Q: The target is a YlbF family regulator from Limisphaerales, possibly a single domain of it, and the binder is a nanobody.

Target sequence: MSQSDAIGQKTRELCETILEDAGFKSAQQRIQAFLEDEKARTQYEEVVRLGQSLRRKQQFGEPLSEEEIEQFEKAREELLANEVARGFLDAQTELEEMRQAIQQQVALTMELGRMPTREDMDGCGCGSGCGCH

Starting nanobody: EVQLVESGGGLVQPGGSLRLSCTASGMLLGMFDVGWYRQAPGNQRELAATITATGSIKYADSVKGRFTISRDKNTVYLQMNSLKPEDTAVYYCHLIDQFGLFSLEHYWGQGTQVTVSS

The predicted pose of the binder on its target:
């Protein structure tokens, strides 16, 4: 039909390859285990709540109390001692790195009009999978 | 808005050491994945080292064994030993907000210069 059909087909094939990737499957399993673990979810939500409160104070120039900082760090330590929660956090990082690598290659190909080299990919400067702007 | 401050750069002879620091002025870094990147004159920015919120560490091959990344409550460090002229670059701190309500936000510092020269 058209060249857009060919690109669509290859994109679908890429997605199928992602779904079969062992790293992707492992990450999904860890995320699912986290979603089914009430203790891990509660611990994660507590860290987020405490962290957001501290970030809000920093944003408005308010002093951070030693008690609030200690509370956050204790909650964070408890979260990181939970293997299900660690698995979730690691899985998020791994999936973001995969997503960024794919996005970067596609974006650079379109920008450069040629296949990106390793140097092109490294030049984006995105270590944890950030988008290059 | 998150603001990052890199420090610890300077001029050093080959074989010397420097320790870089990255802080977000009062911010707790436990919620972030943190990376050190560098950009030499005429080159593209490249990853040197990362430490995730869970403590997992990775190094670029070019610095492995010579650089050590570590963190405490509000500071991430990059210890650079056995420095070579090819390590000359501007070093940037990069943060990803892992806990920002499942939205991975990215932050960059302004950089600190490292010069390795005899």
């Amino acid at each position: 039909m058209s060249q857009s059909d060919a690109i669509g087909q290859k994109t679908r094939e890429l997605c199928e390859t992602i779904l079969e990737d062992a790293g992707f499957k492992s990450a999904q399993q860890r995320i699912q285990a986290f979603l089914e673990d009430e203790k891990a979810r509660t611990q994660y939500e507590e860290v987020v709540r405490l962290g957001q409160s501290l970030r809000r104070k920093q944003q408005f120039g308010e002093p951070l109390s030693e008690e609030e900082i200690e509370q956050f760090e204790k909650a964070r330590e408890e979260l990181l001692a939970n293997e299900v929660a660690r698995g979730f956090l690691d899985a998020q990082t791994e999936l973001e790195e995969m997503r960024q690598a794919i996005q970067q290659q596609v974006a650079l190909t379109m920008e450069l009009g040629r296949m990106p080299t390793r140097e092109d990919m490294d030049g984006c400067g995105c270590g944890s999978g950030c988008g290059c702007h | 808005e998150v603001q990052l401050v890199e420090s610890g750069g300077g001029l050093v002879q080959p074989g010397g050491s420097l320790r870089l620091s990255c802080t977000a002025s009062g911010m707790l870094l436990g919620m972030f994945d943190v990376g050190w990147y560098r950009q030499a004159p005429g080159n593209q920015r490249e990853l040197a080292a990362t430490i995730t919120a869970t403590g997992s560490i990775k190094y670029a091959d070019s610095v492995k064994g010579r650089f050590t990344i570590s963190r405490d409550k509000n500071t991430v460090y990059l210890q650079m030993n056995s420095l070579k002229p090819e390590d000359t670059a501007v070093y940037y701190c990069h943060l990803i907000d892992q806990f920002g309500l499942f939205s991975l936000e990215h932050y960059w510092g302004q950089g600190t210069q490292v010069t390795v020269s005899s």

Where is the site?

A: On a mostly helical surface. The nanobody's CDR1 lies against target L54, Q58, I69 and F72, while CDR2 meets target R86, L89 and D90. CDR3 reaches a largely hydrophobic patch around target Y44, V47, V48 and L79, along with the charged R55 and E96. Numbering runs sequentially along each chain, with no antibody scheme. All structures and binding effects here are computed, not measured.

Q: Each round makes a change in the binder and compares it with the reference, the best design so far. Should I expect I96W to boost binding?

A: No, expect about the same predicted binding. I96 in CDR3 has no steady target contact, whereas tryptophan rests against target Q92, T93 and E96. Binder L101 and F102 gain contacts too, but binder D97 loses its salt bridge to target R55, and binder L104 leaves target E96. Gains and losses may cancel. The starting design remains the reference.

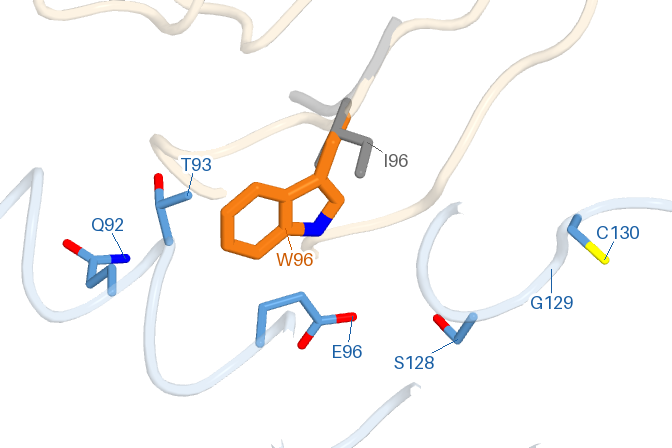
I96W near target Q92, T93 and E96, with the old side chain gray, the new one orange and target residues blue. The close-ups each come from a single predicted structure, whose polar contacts are dashed; the text follows the consensus of the predictions, so the two can differ.

Q: What is the impact of Y107N on binding strength?

A: Predicted binding decreases, so the change is dropped. Y107 in CDR3 only grazes target R55, and with asparagine no reliable binding pose emerges. So light a contact hardly explains the loss; the ring may help support the loop.

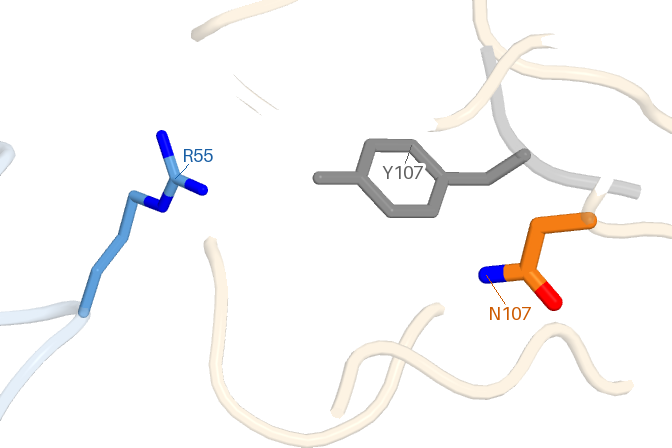
Y107N laid onto the reference pose, with target R55.

Q: Does H106G leave binding unchanged?

A: No, predicted binding goes down, and histidine stays. This CDR3 residue lightly touches target E96, Q100 and S128, while the glycine variant cannot be placed with confidence. Removing the side chain may both forfeit those contacts and loosen the loop.

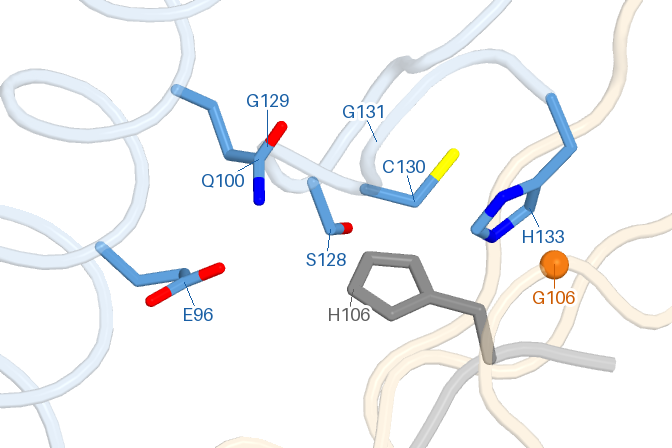
H106G laid onto the reference pose, with target residues including E96, Q100 and S128.

Q: Can you tell me whether T54D damages the interface?

A: Yes, binding is predicted to suffer, and the change is not kept. T54 in CDR2 makes a backbone hydrogen bond to target R86, packs against target L89 and D90, and hydrogen-bonds to D90. Aspartate gives no dependable pose. It lacks threonine's hydroxyl and methyl, and would plausibly put a negative charge beside D90.

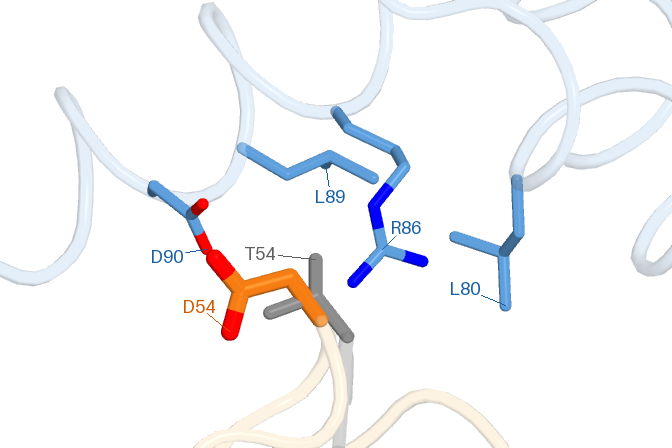
T54D laid onto the reference pose, with target L80, R86, L89 and D90.

Q: Is T54A expected to enhance or reduce affinity?

A: It is expected to reduce it, again with no trustworthy pose. Alanine is neutral, so repulsion cannot account for both results. The likelier common cause is losing threonine's ability to donate a hydrogen bond to target D90 while packing against target L89. T54 stays.

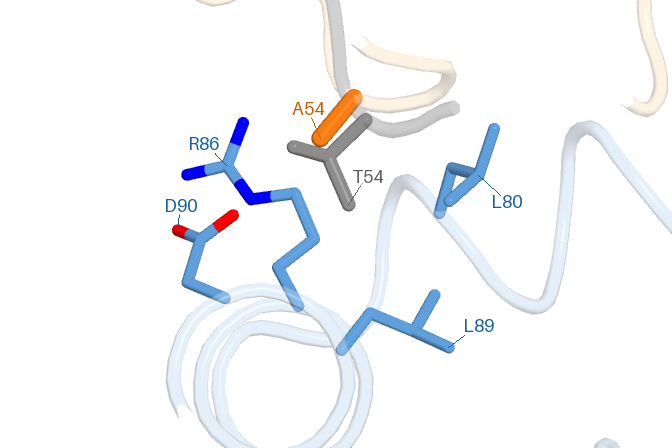
T54A with target L80, R86, L89 and D90.

Q: Should I expect L101G to boost binding?

A: Yes, a large boost is predicted, and this becomes the reference. L101 in CDR3 only brushes target Q52, and glycine only brushes target Q92, but the whole pose shifts. Binder M31 gains packing on target R76 and L89, and binder Q98 gains a backbone hydrogen bond to target Q92. Binder L28 leaves target L54, while binder F99's packing and Q98's hydrogen bond at target L89 are lost. Glycine's small size and backbone freedom may let the loop settle better.

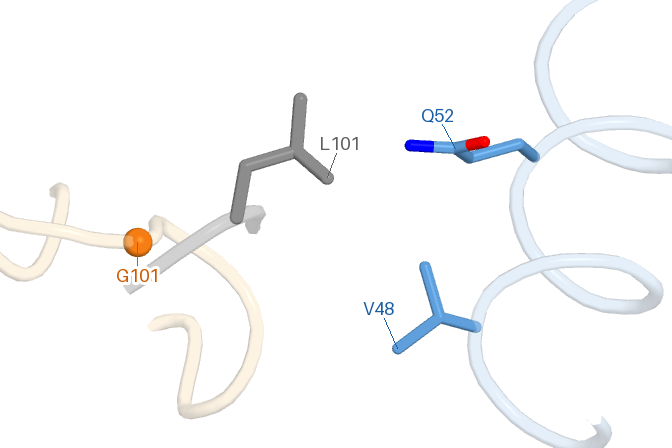
L101G with target V48 and Q52.

Q: How does A53V affect binding strength?

A: Predicted binding increases, and valine joins the reference. A53 in CDR2 hardly reaches target L80. Valine packs against target L89 and makes a backbone hydrogen bond to target R76. Binder M31 moves from those residues to target G51, and binder F99 regains target L89. The larger hydrophobic side chain probably fills space beside that leucine.

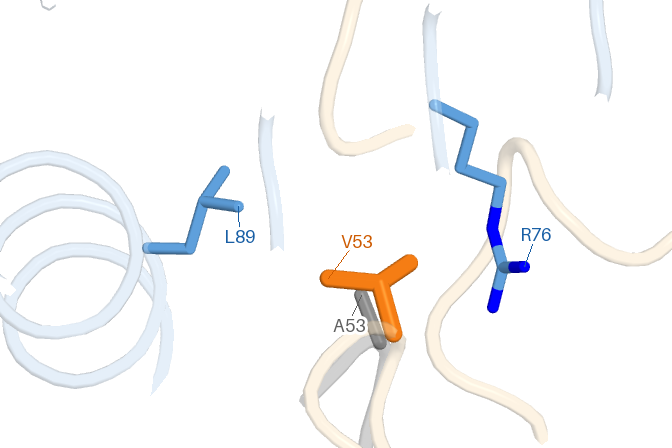
A53V with target R76 and L89.

Q: Does D97S leave binding unchanged?

A: No, predicted binding falls sharply, so aspartate stays. D97 in CDR3 forms a salt bridge with target R55, which the short, neutral serine only skims. Binder L104 also loses its packing on target Q92. The missing charge pair is the likely cause.

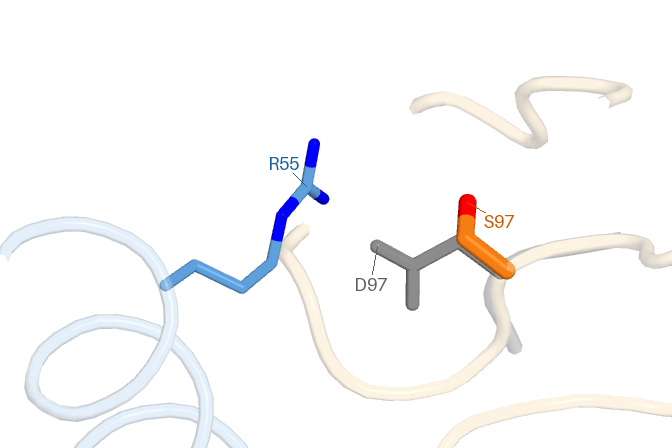
D97S with target R55.

Q: Would D33P damage the interface?

A: Yes, predicted binding suffers badly, and the change is discarded. D33 in CDR1 hydrogen-bonds to target T93, which proline's side chain cannot do. Neighboring binder residues also lose packing: M27 on target Q58, L28 on target F72 and M31 on target G51. New contacts, including a salt bridge from binder K73 to target E73, apparently do not compensate.

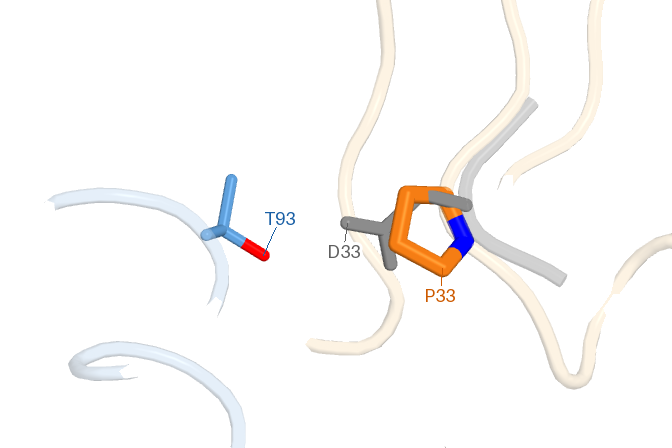
D33P with target T93.

Q: Is D97W expected to raise or lower affinity?

A: It is expected to lower it greatly, so the reference stands. Tryptophan trades the salt bridge for packing on target R55 and F72, and the pose shifts. Binder E105 now forms a salt bridge with R55 and binder Y107 hydrogen-bonds to it, while binder L104 leaves target Q92. With both a small and a large neutral replacement faring poorly, the charge seems to matter at this particular position.

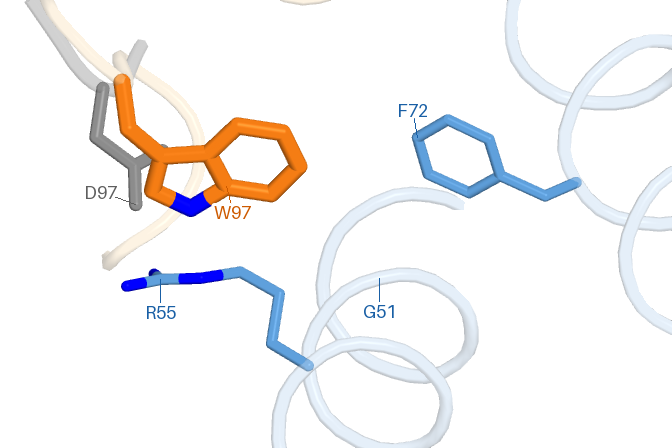
D97W with target G51, R55 and F72.

Q: Should I expect Q98M to strengthen binding?

A: Yes, a gain is predicted, and methionine is carried forward. Q98 in CDR3 makes backbone hydrogen bonds to target Y44 and Q92, and side-chain ones to target Q92 and T93. Methionine has only light contact with these and target L89, and binder L104 loses target Q92. The contacts do not explain the gain. Possibly a flexible, nonpolar chain costs less to remove from water here than an amide.

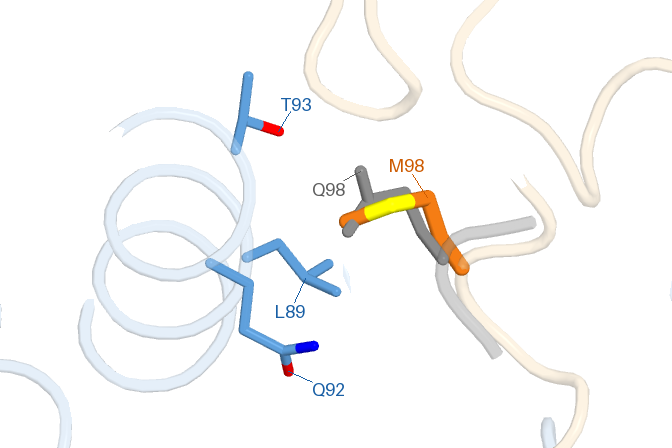
Q98M with target L89, Q92 and T93.

Q: What does M98I do to binding strength?

A: Predicted binding decreases, so methionine remains. Isoleucine still brushes target Y44 and L89, but no longer target Q92 or T93. Binder H106 loses packing on target E96, while framework Q44 gains target G123. Hydrophobicity alone seems insufficient; methionine's longer, unbranched shape may fit better.

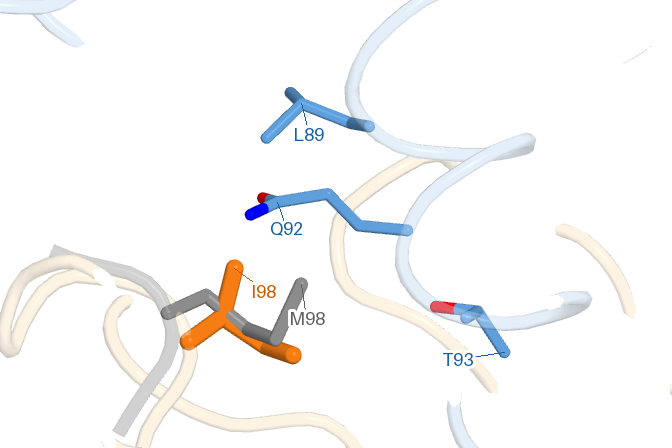
M98I with target L89, Q92 and T93.

Q: Does G55D leave binding unchanged?

A: Yes, it is essentially unchanged in the prediction, and the reference keeps glycine. G55 in CDR2 has no lasting target contact. Aspartate just reaches target R76 without forming a salt bridge, so a nearby opposite charge appears to add little by itself.

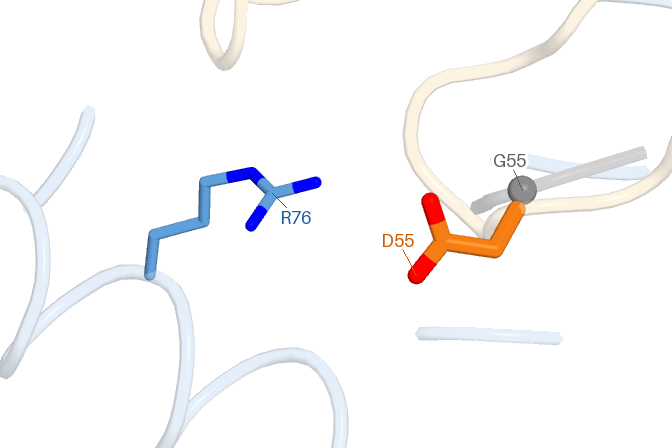
G55D with target R76.

Q: Can you tell me whether G100T harms the interface?

A: No, binding is predicted to hold, though the change is not adopted. G100 in CDR3 grazes target Q52 and R55, while threonine grazes target Y44 and R55. Binder M31 gains packing on R55. The position seems to have room for a small side chain without making much use of it.

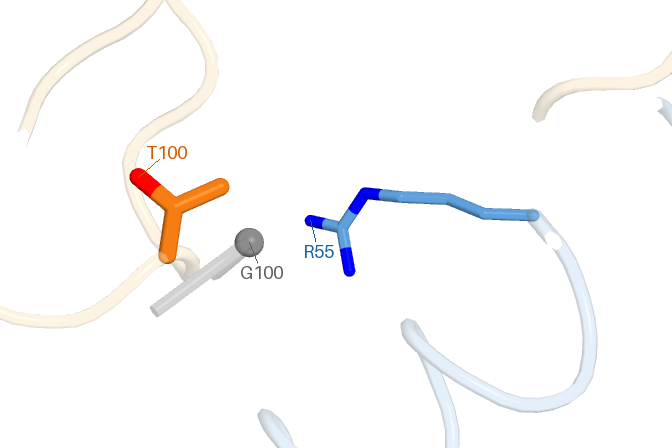
G100T with target R55.

Q: Is D33T expected to enhance or reduce affinity?

A: It is expected to reduce it sharply, so D33 stays. The hydrogen bond to target T93 fades to a faint touch, with no other contact gained or lost. Proline and threonine both lose this bond, which suggests that aspartate's carboxylate has a reach and geometry that a hydroxyl cannot match here.

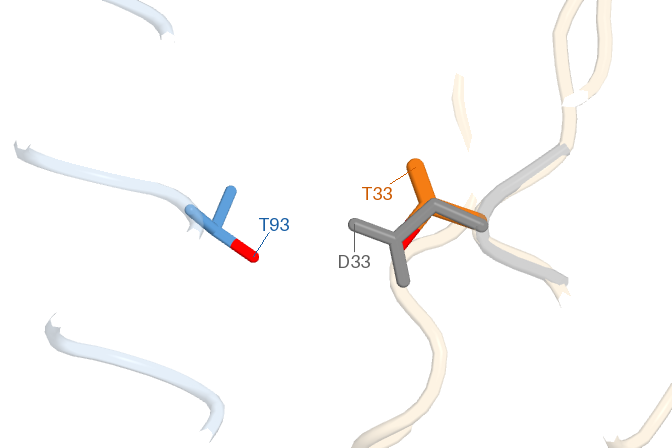
D33T with target T93.

Q: Should I expect I96A to boost binding?

A: No, expect a steep decline in predicted binding, and isoleucine stays. In this reference I96 lightly touches target E96, and alanine has no steady contact. A backbone hydrogen bond to target Q58 passes from binder E1 to binder G26. These small differences do not explain the drop. Since tryptophan is tolerated in the starting design, bulk here may support CDR3's shape.

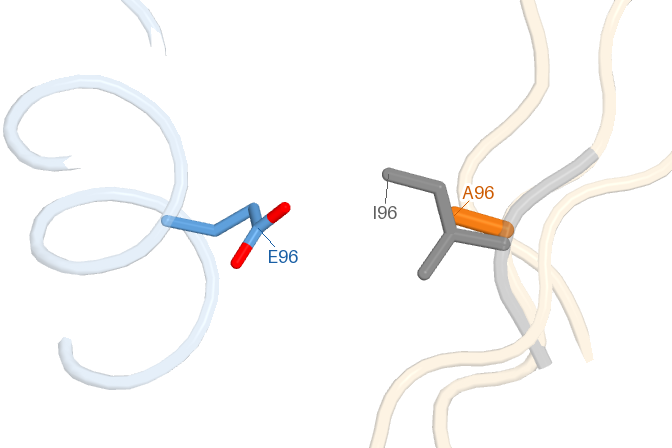
I96A with target E96.

Q: What is the impact of F99W on binding strength?

A: Predicted binding is about the same, so phenylalanine is retained. F99 in CDR3 packs against target Y44, V47, V48, L79 and L89. Tryptophan keeps V47 and V48 but turns toward target G51 and F72, while binder M31 takes up target Y44, V47 and L79. Binder V53 loses target L89, and binder E1 its bond to target Q58. The hydrophobic patch stays covered either way, which may explain the tie.

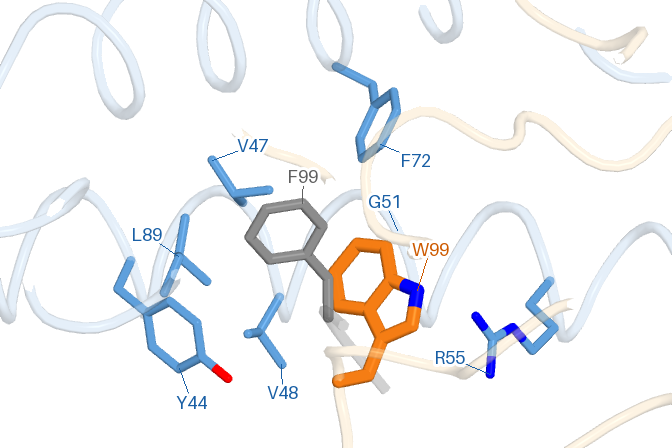
F99W with target residues including Y44, V47, V48, G51 and F72.

Q: Which design is best overall?

A: The one carrying A53V+Q98M+L101G. It is predicted to bind far better than the start, and its interface is modelled with confidence.

Final nanobody: EVQLVESGGGLVQPGGSLRLSCTASGMLLGMFDVGWYRQAPGNQRELAATITVTGSIKYADSVKGRFTISRDKNTVYLQMNSLKPEDTAVYYCHLIDMFGGFSLEHYWGQGTQVTVSS

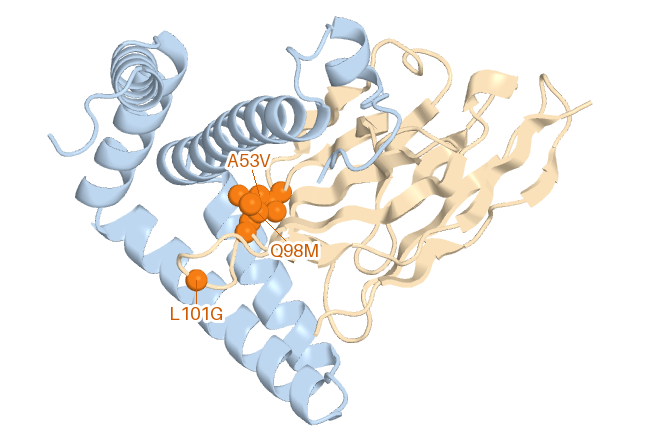
The whole final complex, with the target pale blue, the binder pale orange and side chains that differ from the start as orange spheres.

Q: What does this target want from a binder?

A: The predictions favor well-placed polar partners around a hydrophobic center. The polar partners are binder D97 for target R55, binder D33 for target T93 and binder T54 for target D90. The center takes an aromatic at binder 99, over target V47 and V48, with binder V53 against target L89. Binder L28 and M31 cover target F72, and binder K58 pairs with target E97, though none of these is tested.

Within CDR3, the predictions favor glycine at 101, flexible methionine at 98, a bulky residue at 96, and keeping H106 and Y107. They argue against neutral replacements for D97, giving up the side-chain hydrogen bonds of D33 and T54, putting isoleucine at 98, or trimming 96, 106 and 107 because their contacts look slight. The side chains tried at binder 55 and 100 offer no clear predicted benefit.